Engineer: The target is a DUF1801 domain-containing protein from an Actinomycetes bacterium: MDDYLAKVDPAGASTVRAMFATITEAHPELRPVIAWNQPMLRREDDYVFGVSVQTRHILLAPWGGRALEAATPLLDGYKVNIKTVQVPLDWDVDRSILLAMVENRLAELDEDVA

The starting antibody Fv, numbered sequentially along each chain: VH: EVQLVQSGAEVKKPGASVKVSCKASGYEFYDEIVYWVRQAPGQGLEWIGEIETVFFASNFNEKFKSRATLTVDTSTSTAYLELSSLRSEDTAVYYCARGISFKYWGQGTLVTVSS VL: DIQMTQSPSSLSASVGDRVTITCKASQNINKYVAWFQQKPGKAPKGLIRSASRLLSGVPSRFSGSGSGTDFTLTISSLQPEDFATYYCQQNYGNGWTFGQGTKVEIK

This is the structural model for those sequences.
């Protein structure tokens, strides 16, 4: 984690730390890791949430089929891609957006689906 | 029902390349990781690598990193493994796997490399 | 790289026996071990993840335990359909590593 964040824009690094702190405060079972050279949150061996720090923005990447859609009512004014949401490097972290994504993924994982 | 259907068996000469496909259908479509594993005749399981479909990043067993490529065509829900510079020791059954808790496996693709 | 070593390589047992298979990691991997069953000519099937969590649809006679470096798969009462090769697998580190497998044969 620290090695990754040392190599990105300092504002982006600060924002990623704030996002992960916000999420892990609410869901302390989530474990921060680096996977595919990206910051990720895992529950056990399942991936829940990830980010990618780009040159001019951060991509939020909720995992699962429902988490991004569940957050859609909160995403007015954001650039939304198929599986990601773009936020500024110095984003004022929105707890409601993060928890909508994470909690929907956790609910998906808790269903005994297939 | 989630199903992973792999392409058919391949026979290749040393030095050639092979491209194995893995088509997903059903609920599995929401899972972001495709895993690739192989099993040589009479041998155990060997992890080749994995690709995630959010950023399309791959992670490889170092043994394969220089020769393996993983891709996904999201429009057809099909993952691909390409392995180049084939050698006789690459003869194996190649599996794809997906799903929460590694639940779904393809039927396997036999790749035979012989001169 | 994290090595996973299974014991025994093979065993013979009777229907109804308690079967125990062990797996040792070359470093502390917390609880991030899965167990798989594979029958001849078939793809592997997941049994257990996170050392002790039984996957959906897996019979309750299967159980897993352990943390750190030492892990165990137990079949409490072996059934004819449990006749297979079993693999442990770590997913703590960078990528997967499988144990070499344990073949369970009926006496």
């Amino acid at each position: 984690m620290d090695d990754y964040l040392a190599k990105v824009d300092p504002a982006g690094a600060s924002t990623v730390r704030a996002m992960f702190a916000t999420i892990t405060e609410a869901h302390p079972e989530l474990r921060p890791v680096i996977a595919w050279n990206q910051p990720m949150l895992r529950r056990e061996d399942d991936y829940v949430f990830g980010v990618s720090v780009q040159t001019r923005h951060i991509l939020l990447a909720p995992w699962g089929g429902r988490a991004l859609e569940a957050a859609t009512p909160l995403l007015d004014g954001y650039k939304v891609n198929i599986k990601t949401v773009q936020v500024p490097l110095d984003w004022d972290v929105d707890r409601s957006i993060l928890l909508a994504m994470v909690e929907n993924r956790l609910a998906e994982l808790d269903e005994d689906v297939a | 029902e989630v199903q992973l259907v792999q392409s058919g068996a391949e026979v290749k000469k040393p030095g050639a390349s092979v491209k194995v496909s893995c088509k997903a259908s059903g609920y599995e479509f929401y899972d972001e990781i495709v895993y690739w594993v192989r099993q040589a005749p009479g041998q155990g399981l060997e992890w080749i690598g994995e690709i995630e479909t959010v950023f399309f990043a791959s992670n490889f067993n170092e043994k394969f990193k220089s020769r393996a490529t993983l891709t996904v065509d999201t429009s057809t829900s099909t993952a691909y493994l390409e392995l180049s510079s084939l050698r006789s020791e690459d003869t194996a059954v190649y599996y794809c796997a997906r799903g929460i808790s590694f639940k779904y496996w393809g039927q396997g693709t036999l790749v035979t490399v012989s001169s | 790289d994290i090595q996973m070593t299974q014991s025994p390589s093979s065993l013979s047992a009777s229907v109804g026996d308690r079967v125990t298979i062990t797996c040792k990691a070359s470093q502390n991997i917390n609880k991030y071990v899965a167990w798989f069953q594979q029958k001849p000519g078939k793809a592997p099937k997941g049994l257990i993840r996170s050392a002790s969590r039984l996957l959906s649809g897996v019979p309750s006679r299967f159980s897993g335990s352990g943390s750190g470096t030492d892990f165990t798969l137990t079949i409490s009462s072996l059934q004819p359909e449990d006749f297979a090769t079993y693999y442990c697998q770590q997913n703590y580190g960078n990528g997967w590593t499988f144990g070499q497998g344990t073949k369970v044969e009926i006496k």

Analyst: All structures and binding effects here are predictions, plausible estimates rather than measurements.

Engineer: What do VH E32L and VL Y32H do?

Analyst: The design ranks about level, so the start remains the incumbent. VH L32 still touches target W63 but loses the glutamate's salt bridge to K83 and hydrogen bond to G64. VL H32 gains a hydrogen bond to target D45, so the effects may cancel.

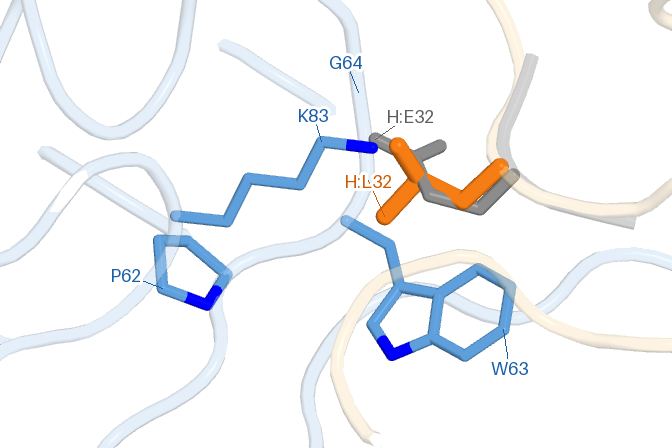
VH E32L near target W63, G64 and K83, with the old side chain gray, the new one orange and target residues blue. These views use one predicted model apiece and draw its polar contacts as dashes; a bond that most other predictions lack is treated as absent in the text.

Engineer: And VH I100P with VL N30D?

Analyst: They come out ahead in the prediction and make the new incumbent. VH P100 gives up contact with target L109, while VL D30 only grazes target R31. Indirect changes may matter more: VH Y30 and D31 gain hydrogen bonds to target G64 and K83, and VH E32 switches its salt bridge from K83 to R105.

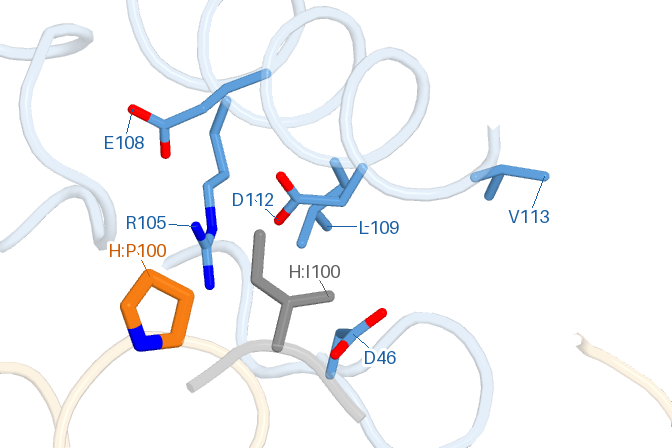
VH I100P near target R105, L109 and D112.

Engineer: What about VH E52T, A57L and S58E?

Analyst: That ranks far lower. VH T52 and L57 both meet target W36, and VH E58 hardly reaches it. These contacts explain little, though the hydrogen bonds from VH Y30, D31 and T53 to target G64 and K83 disappear.

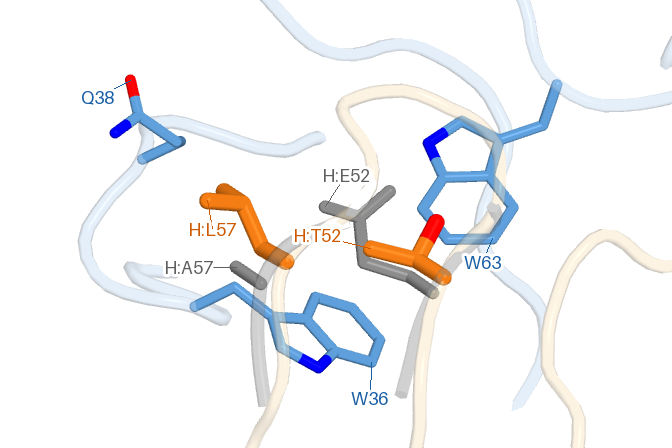
VH E52T and A57L beside target W36, Q38 and W63.

Engineer: Suppose we take VH N59W, VL R53L and VL S56Y.

Analyst: They are expected to reduce affinity sharply. VL L53 rests against target E44 but cannot keep the arginine's salt bridge to D46, probably a poor trade on an acidic patch. Neither new aromatic ring finds much contact.

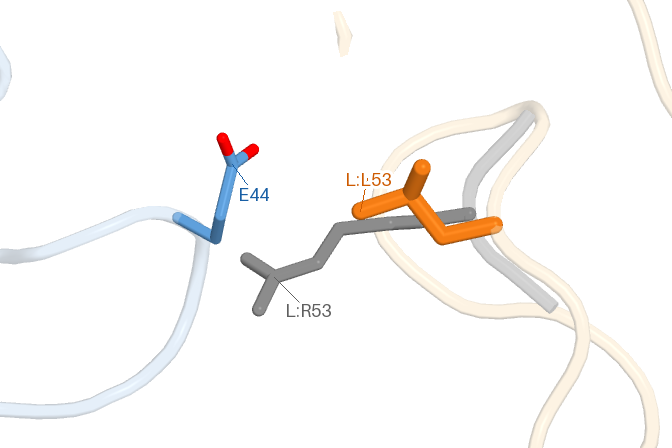
VL R53L beside target E44, with the old binder laid onto the new pose.

Engineer: How do VH Y30F and S58M fare?

Analyst: They fall behind in the prediction. VH Y30 hydrogen-bonds to the backbone of target G64, whereas phenylalanine, lacking the hydroxyl, sits by R105, E108 and D112 instead. VH M58 remains peripheral, so the lost anchor is the likelier cause.

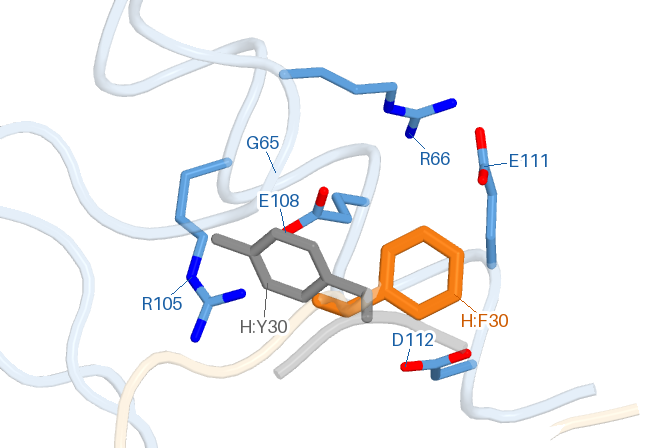
VH Y30F near target G65, R105, E108 and D112, with the old binder laid onto the new pose.

Engineer: And VH E52Q, VH A57P and VL R49Y?

Analyst: The design ranks much lower, with no reliable pose to read contacts from. Tyrosine cannot replace the salt bridge from framework residue VL R49 to target D46, and proline may distort CDR-H2, but both explanations are guesses.

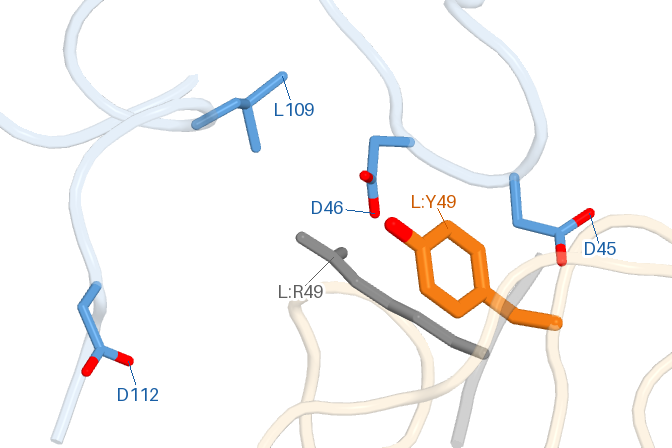
VL R49Y near target D45 and D46.

Engineer: What happens with VH E50L and VL S56H?

Analyst: They are predicted to impair binding. VH L50 still lies against target W36, and VL H56 picks up target A114. The cost may lie elsewhere, as VH Y30 and D31 lose their hydrogen bonds to target G64 and K83.

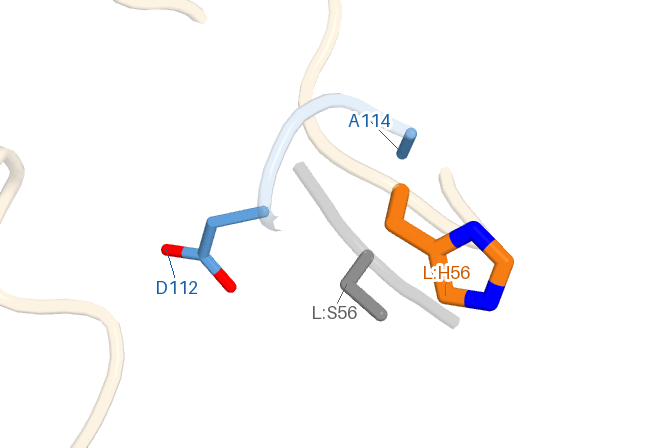
VL S56H near target D112 and A114.

Engineer: Take VH T53A with VL Y32N.

Analyst: That comes out far behind in the prediction. VH A53 loses the threonine's hydrogen bonding to target K83. VL N32 touches target E44 but drops the tyrosine's hydrogen bonds to R31 and E44 and its packing against D45. Either substitution could be responsible.

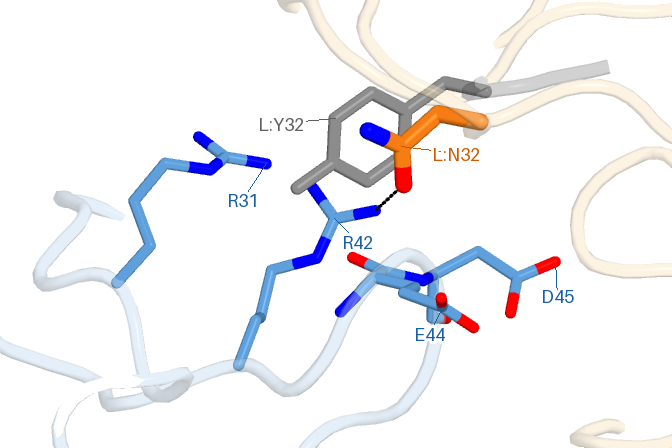
VL Y32N among target R31, R42, E44 and D45.

Engineer: What about VH E52Q, VH A57L and VL Y32L?

Analyst: These are expected to enhance affinity, and all carry forward into the new incumbent. VH Q52 contacts target W63 as well as W36, VH L57 reaches from W36 to Q38, and VH E32 regains its bonds to G64 and K83. VL L32 still packs against target E44 and D45, suggesting the tyrosine's hydrogen bonds are dispensable. Both VH substitutions also appear in losing rounds, so the combination seems to matter.

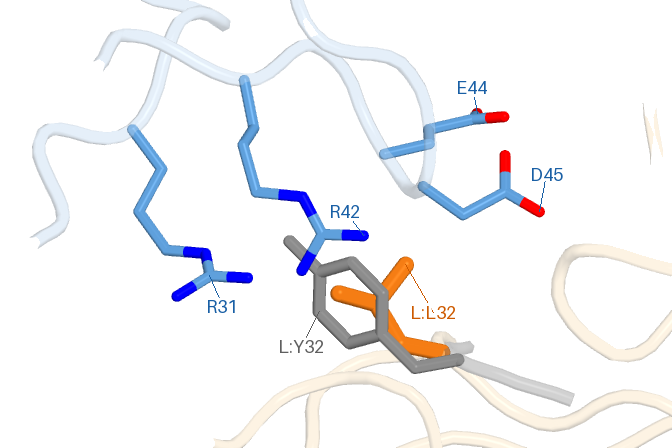
VL Y32L among target R31, R42, E44 and D45.

Engineer: How about VH I33N, VH L57I and VL Y92F?

Analyst: They rank far lower. VH I33 nestles among target W36, Y47 and W63; asparagine hydrogen-bonds to W63 but loses Y47, and probably suits this aromatic cluster poorly. VH I57 keeps the leucine's contacts, while VL F92 loosens from target R31.

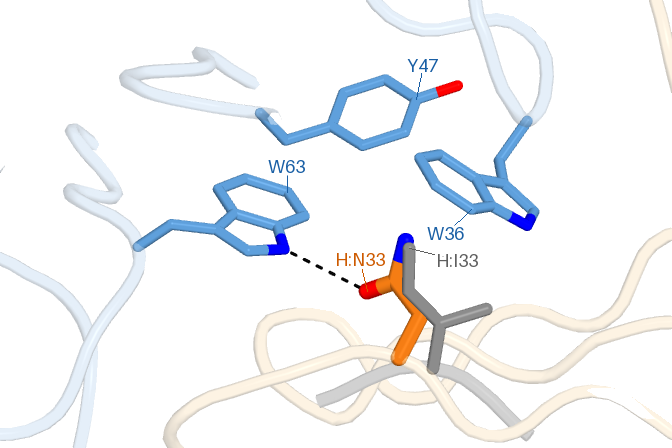
VH I33N among target W36, Y47 and W63.

Engineer: And VH E50P with VL N91D?

Analyst: The pair is predicted to impair binding severely. VL D91 adds a salt bridge to target R42, but VH P50 loses the backbone hydrogen bond to target W36, as might be expected without an amide hydrogen. The pose shifts, and VH E32 lets go of target W63, G64 and K83.

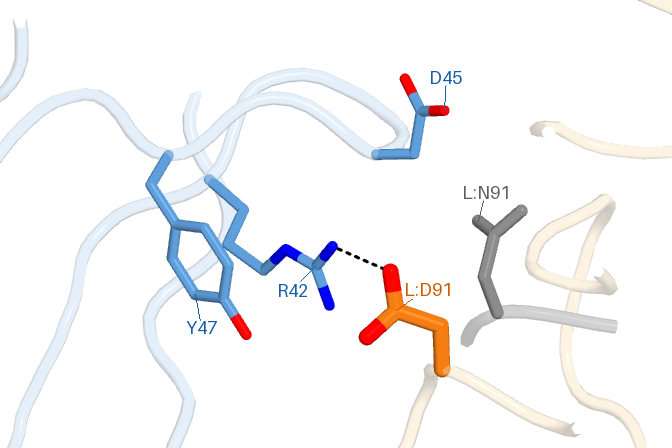
VL N91D near target R42, D45 and Y47.

Engineer: What do VH Q52W, VL R49H and VL R53Y give?

Analyst: A much lower rank, and no trustworthy pose. The incumbent's VL arginines form salt bridges with target E44, D45 and D46, so removing their charge plausibly hurts. Tryptophan may also crowd the site beside target W36 and W63.

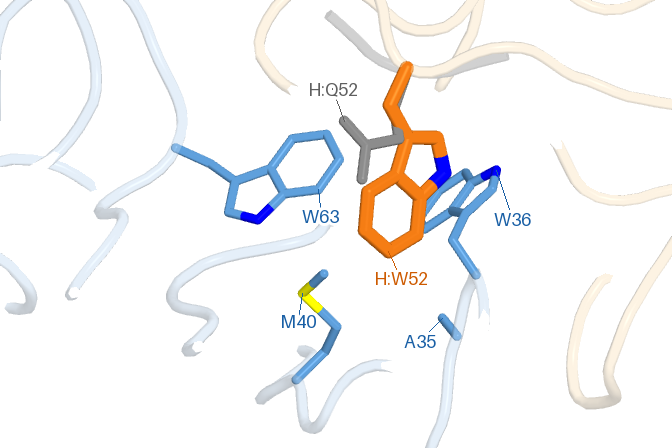
VH Q52W near target W36, M40 and W63, with the variant laid onto the earlier design's pose.

Engineer: Consider VH L57M and S58T.

Analyst: They come out behind in the prediction. VH M57 keeps target W36 and Q38, and VH T58 stays marginal. Beyond VH N59 slipping off W36, the contacts offer no explanation.

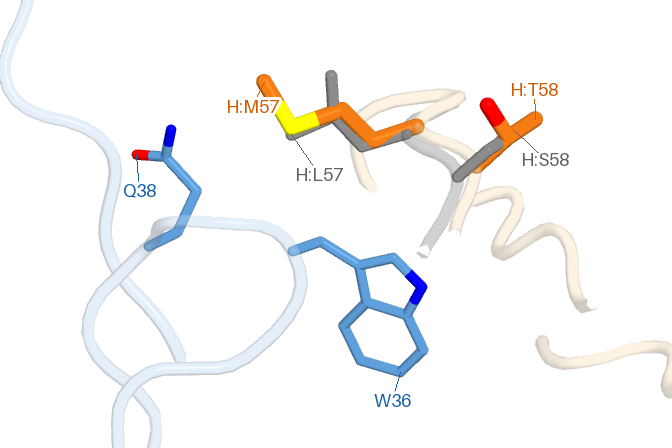
VH L57M and S58T beside target W36 and Q38.

Engineer: And VH I33V with VL S50K?

Analyst: Expected affinity drops steeply. The shorter VH V33 no longer reaches target Y47. VL K50 replaces the serine's hydrogen bond with salt bridges to target E44 and D46, but it approaches the positive R43, and VL R53 loses its bridge to E44. More positive charge is apparently no guarantee here.

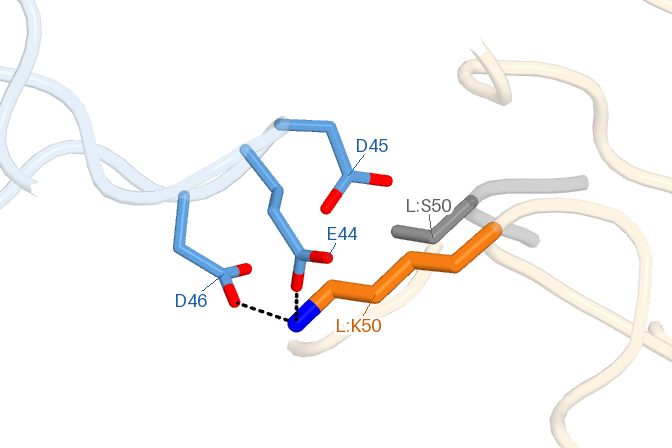
VL S50K beside target E44, D45 and D46.

Engineer: What about VH N59I and VL L32D?

Analyst: That ranks far lower. VH I59 retains contact with target W36. VL D32 forms a salt bridge with target R31 but abandons E44 and D45, which probably repel it, and VL S50 loses its hydrogen bond to E44.

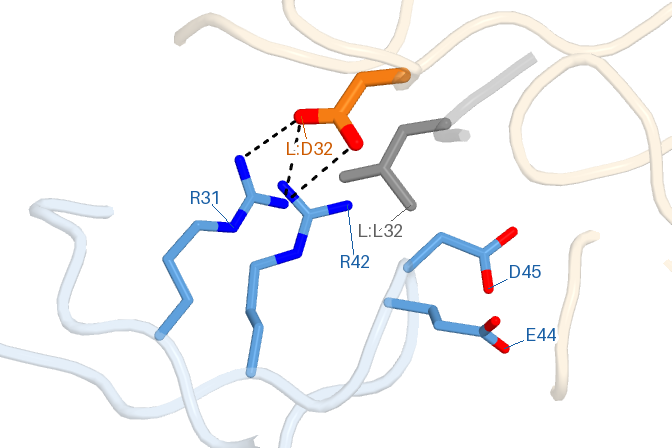
VL L32D among target R31, R42, E44 and D45.

Engineer: How do VH V54M and VL Y92P compare?

Analyst: They are predicted to impair binding. VH M54 extends beyond target W63 to A61 and K83, but VH E32 loses its bridge to K83 and ends up near the like-charged E108. VL P92 also forfeits the tyrosine's packing against target R31.

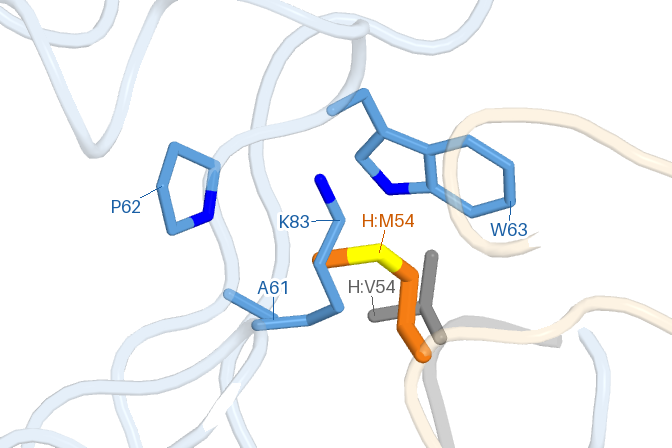
VH V54M near target A61, W63 and K83.

Engineer: And VH I33V with VH L57F?

Analyst: The design ranks lower. Valine again misses target Y47, and VH F57 keeps target Q38 but leaves W36, as does VH N59. Thinner packing around the aromatic cluster is the likely cost.

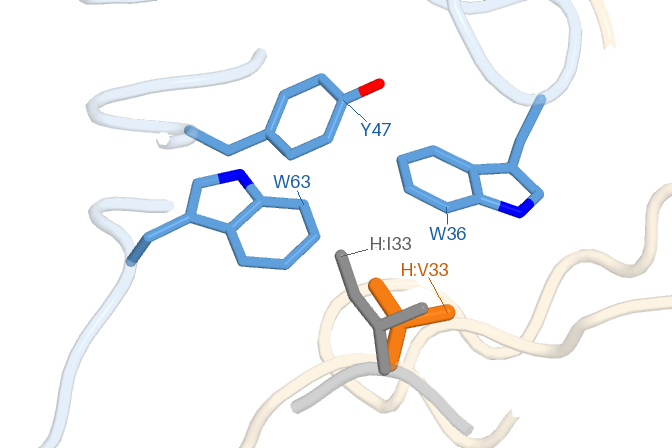
VH I33V among target W36, Y47 and W63.

Engineer: What happens with VH E32Y, VH Q52W and VL L32N?

Analyst: They finish far behind in the prediction. VH W52 adds target M40 and A61, but the pose shifts and VH F55 loses M40 and V51, perhaps displaced by the larger ring. VH Y32 makes none of the glutamate's contacts, and VL N32 only brushes target E44 and D45.

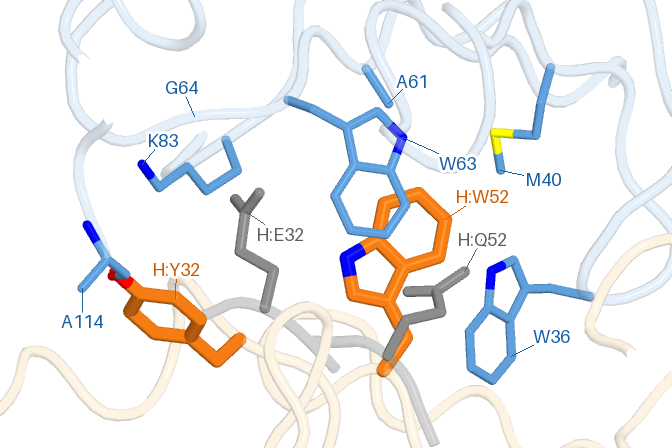
VH Q52W and E32Y near target W36, M40, W63 and K83.

Engineer: Which design is best overall?

Analyst: The one carrying VH E52Q, A57L and I100P with VL N30D and Y32L. It ranks far above the start, with a confidently predicted interface: VH: EVQLVQSGAEVKKPGASVKVSCKASGYEFYDEIVYWVRQAPGQGLEWIGEIQTVFFLSNFNEKFKSRATLTVDTSTSTAYLELSSLRSEDTAVYYCARGPSFKYWGQGTLVTVSS VL: DIQMTQSPSSLSASVGDRVTITCKASQNIDKLVAWFQQKPGKAPKGLIRSASRLLSGVPSRFSGSGSGTDFTLTISSLQPEDFATYYCQQNYGNGWTFGQGTKVEIK

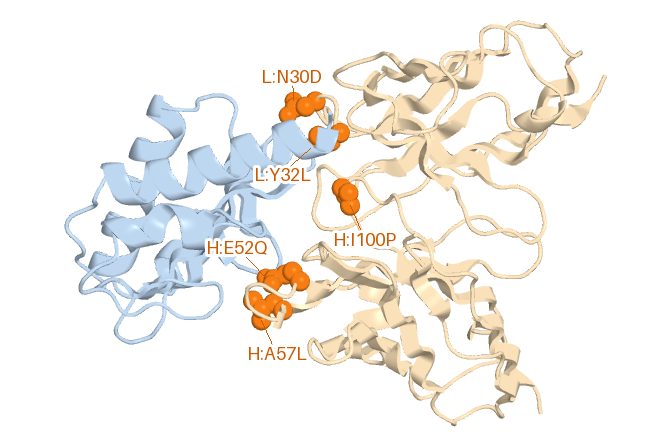
The final complex, with the target pale blue, the binder pale orange and side chains that differ from the start as orange spheres.

Engineer: So what does this target want from a binder?

Analyst: The predictions favor snug packing around target W36, Y47 and W63: isoleucine at VH 33, glutamine at VH 52, valine at VH 54 and leucine at VH 57. VH F55, never varied, covers the neighboring strands around target M40, V51 and L59. VH E32 supplies polar contacts to target G64 and K83, and VH E50 a backbone hydrogen bond to W36.

At the target's acidic E44, D45 and D46, they favor arginines at VL 49 and 53, a small hydrogen-bonding serine at VL 50 and leucine at VL 32, with VL Y92 against target R31.

They disfavor shrinking VH I33, tryptophan at VH 52, proline at VH 50 or 57, removing those VL arginines, and asparagine or aspartate at VL 32. A new salt bridge often comes with losses elsewhere. Since every round combines substitutions, each single-position preference remains an inference.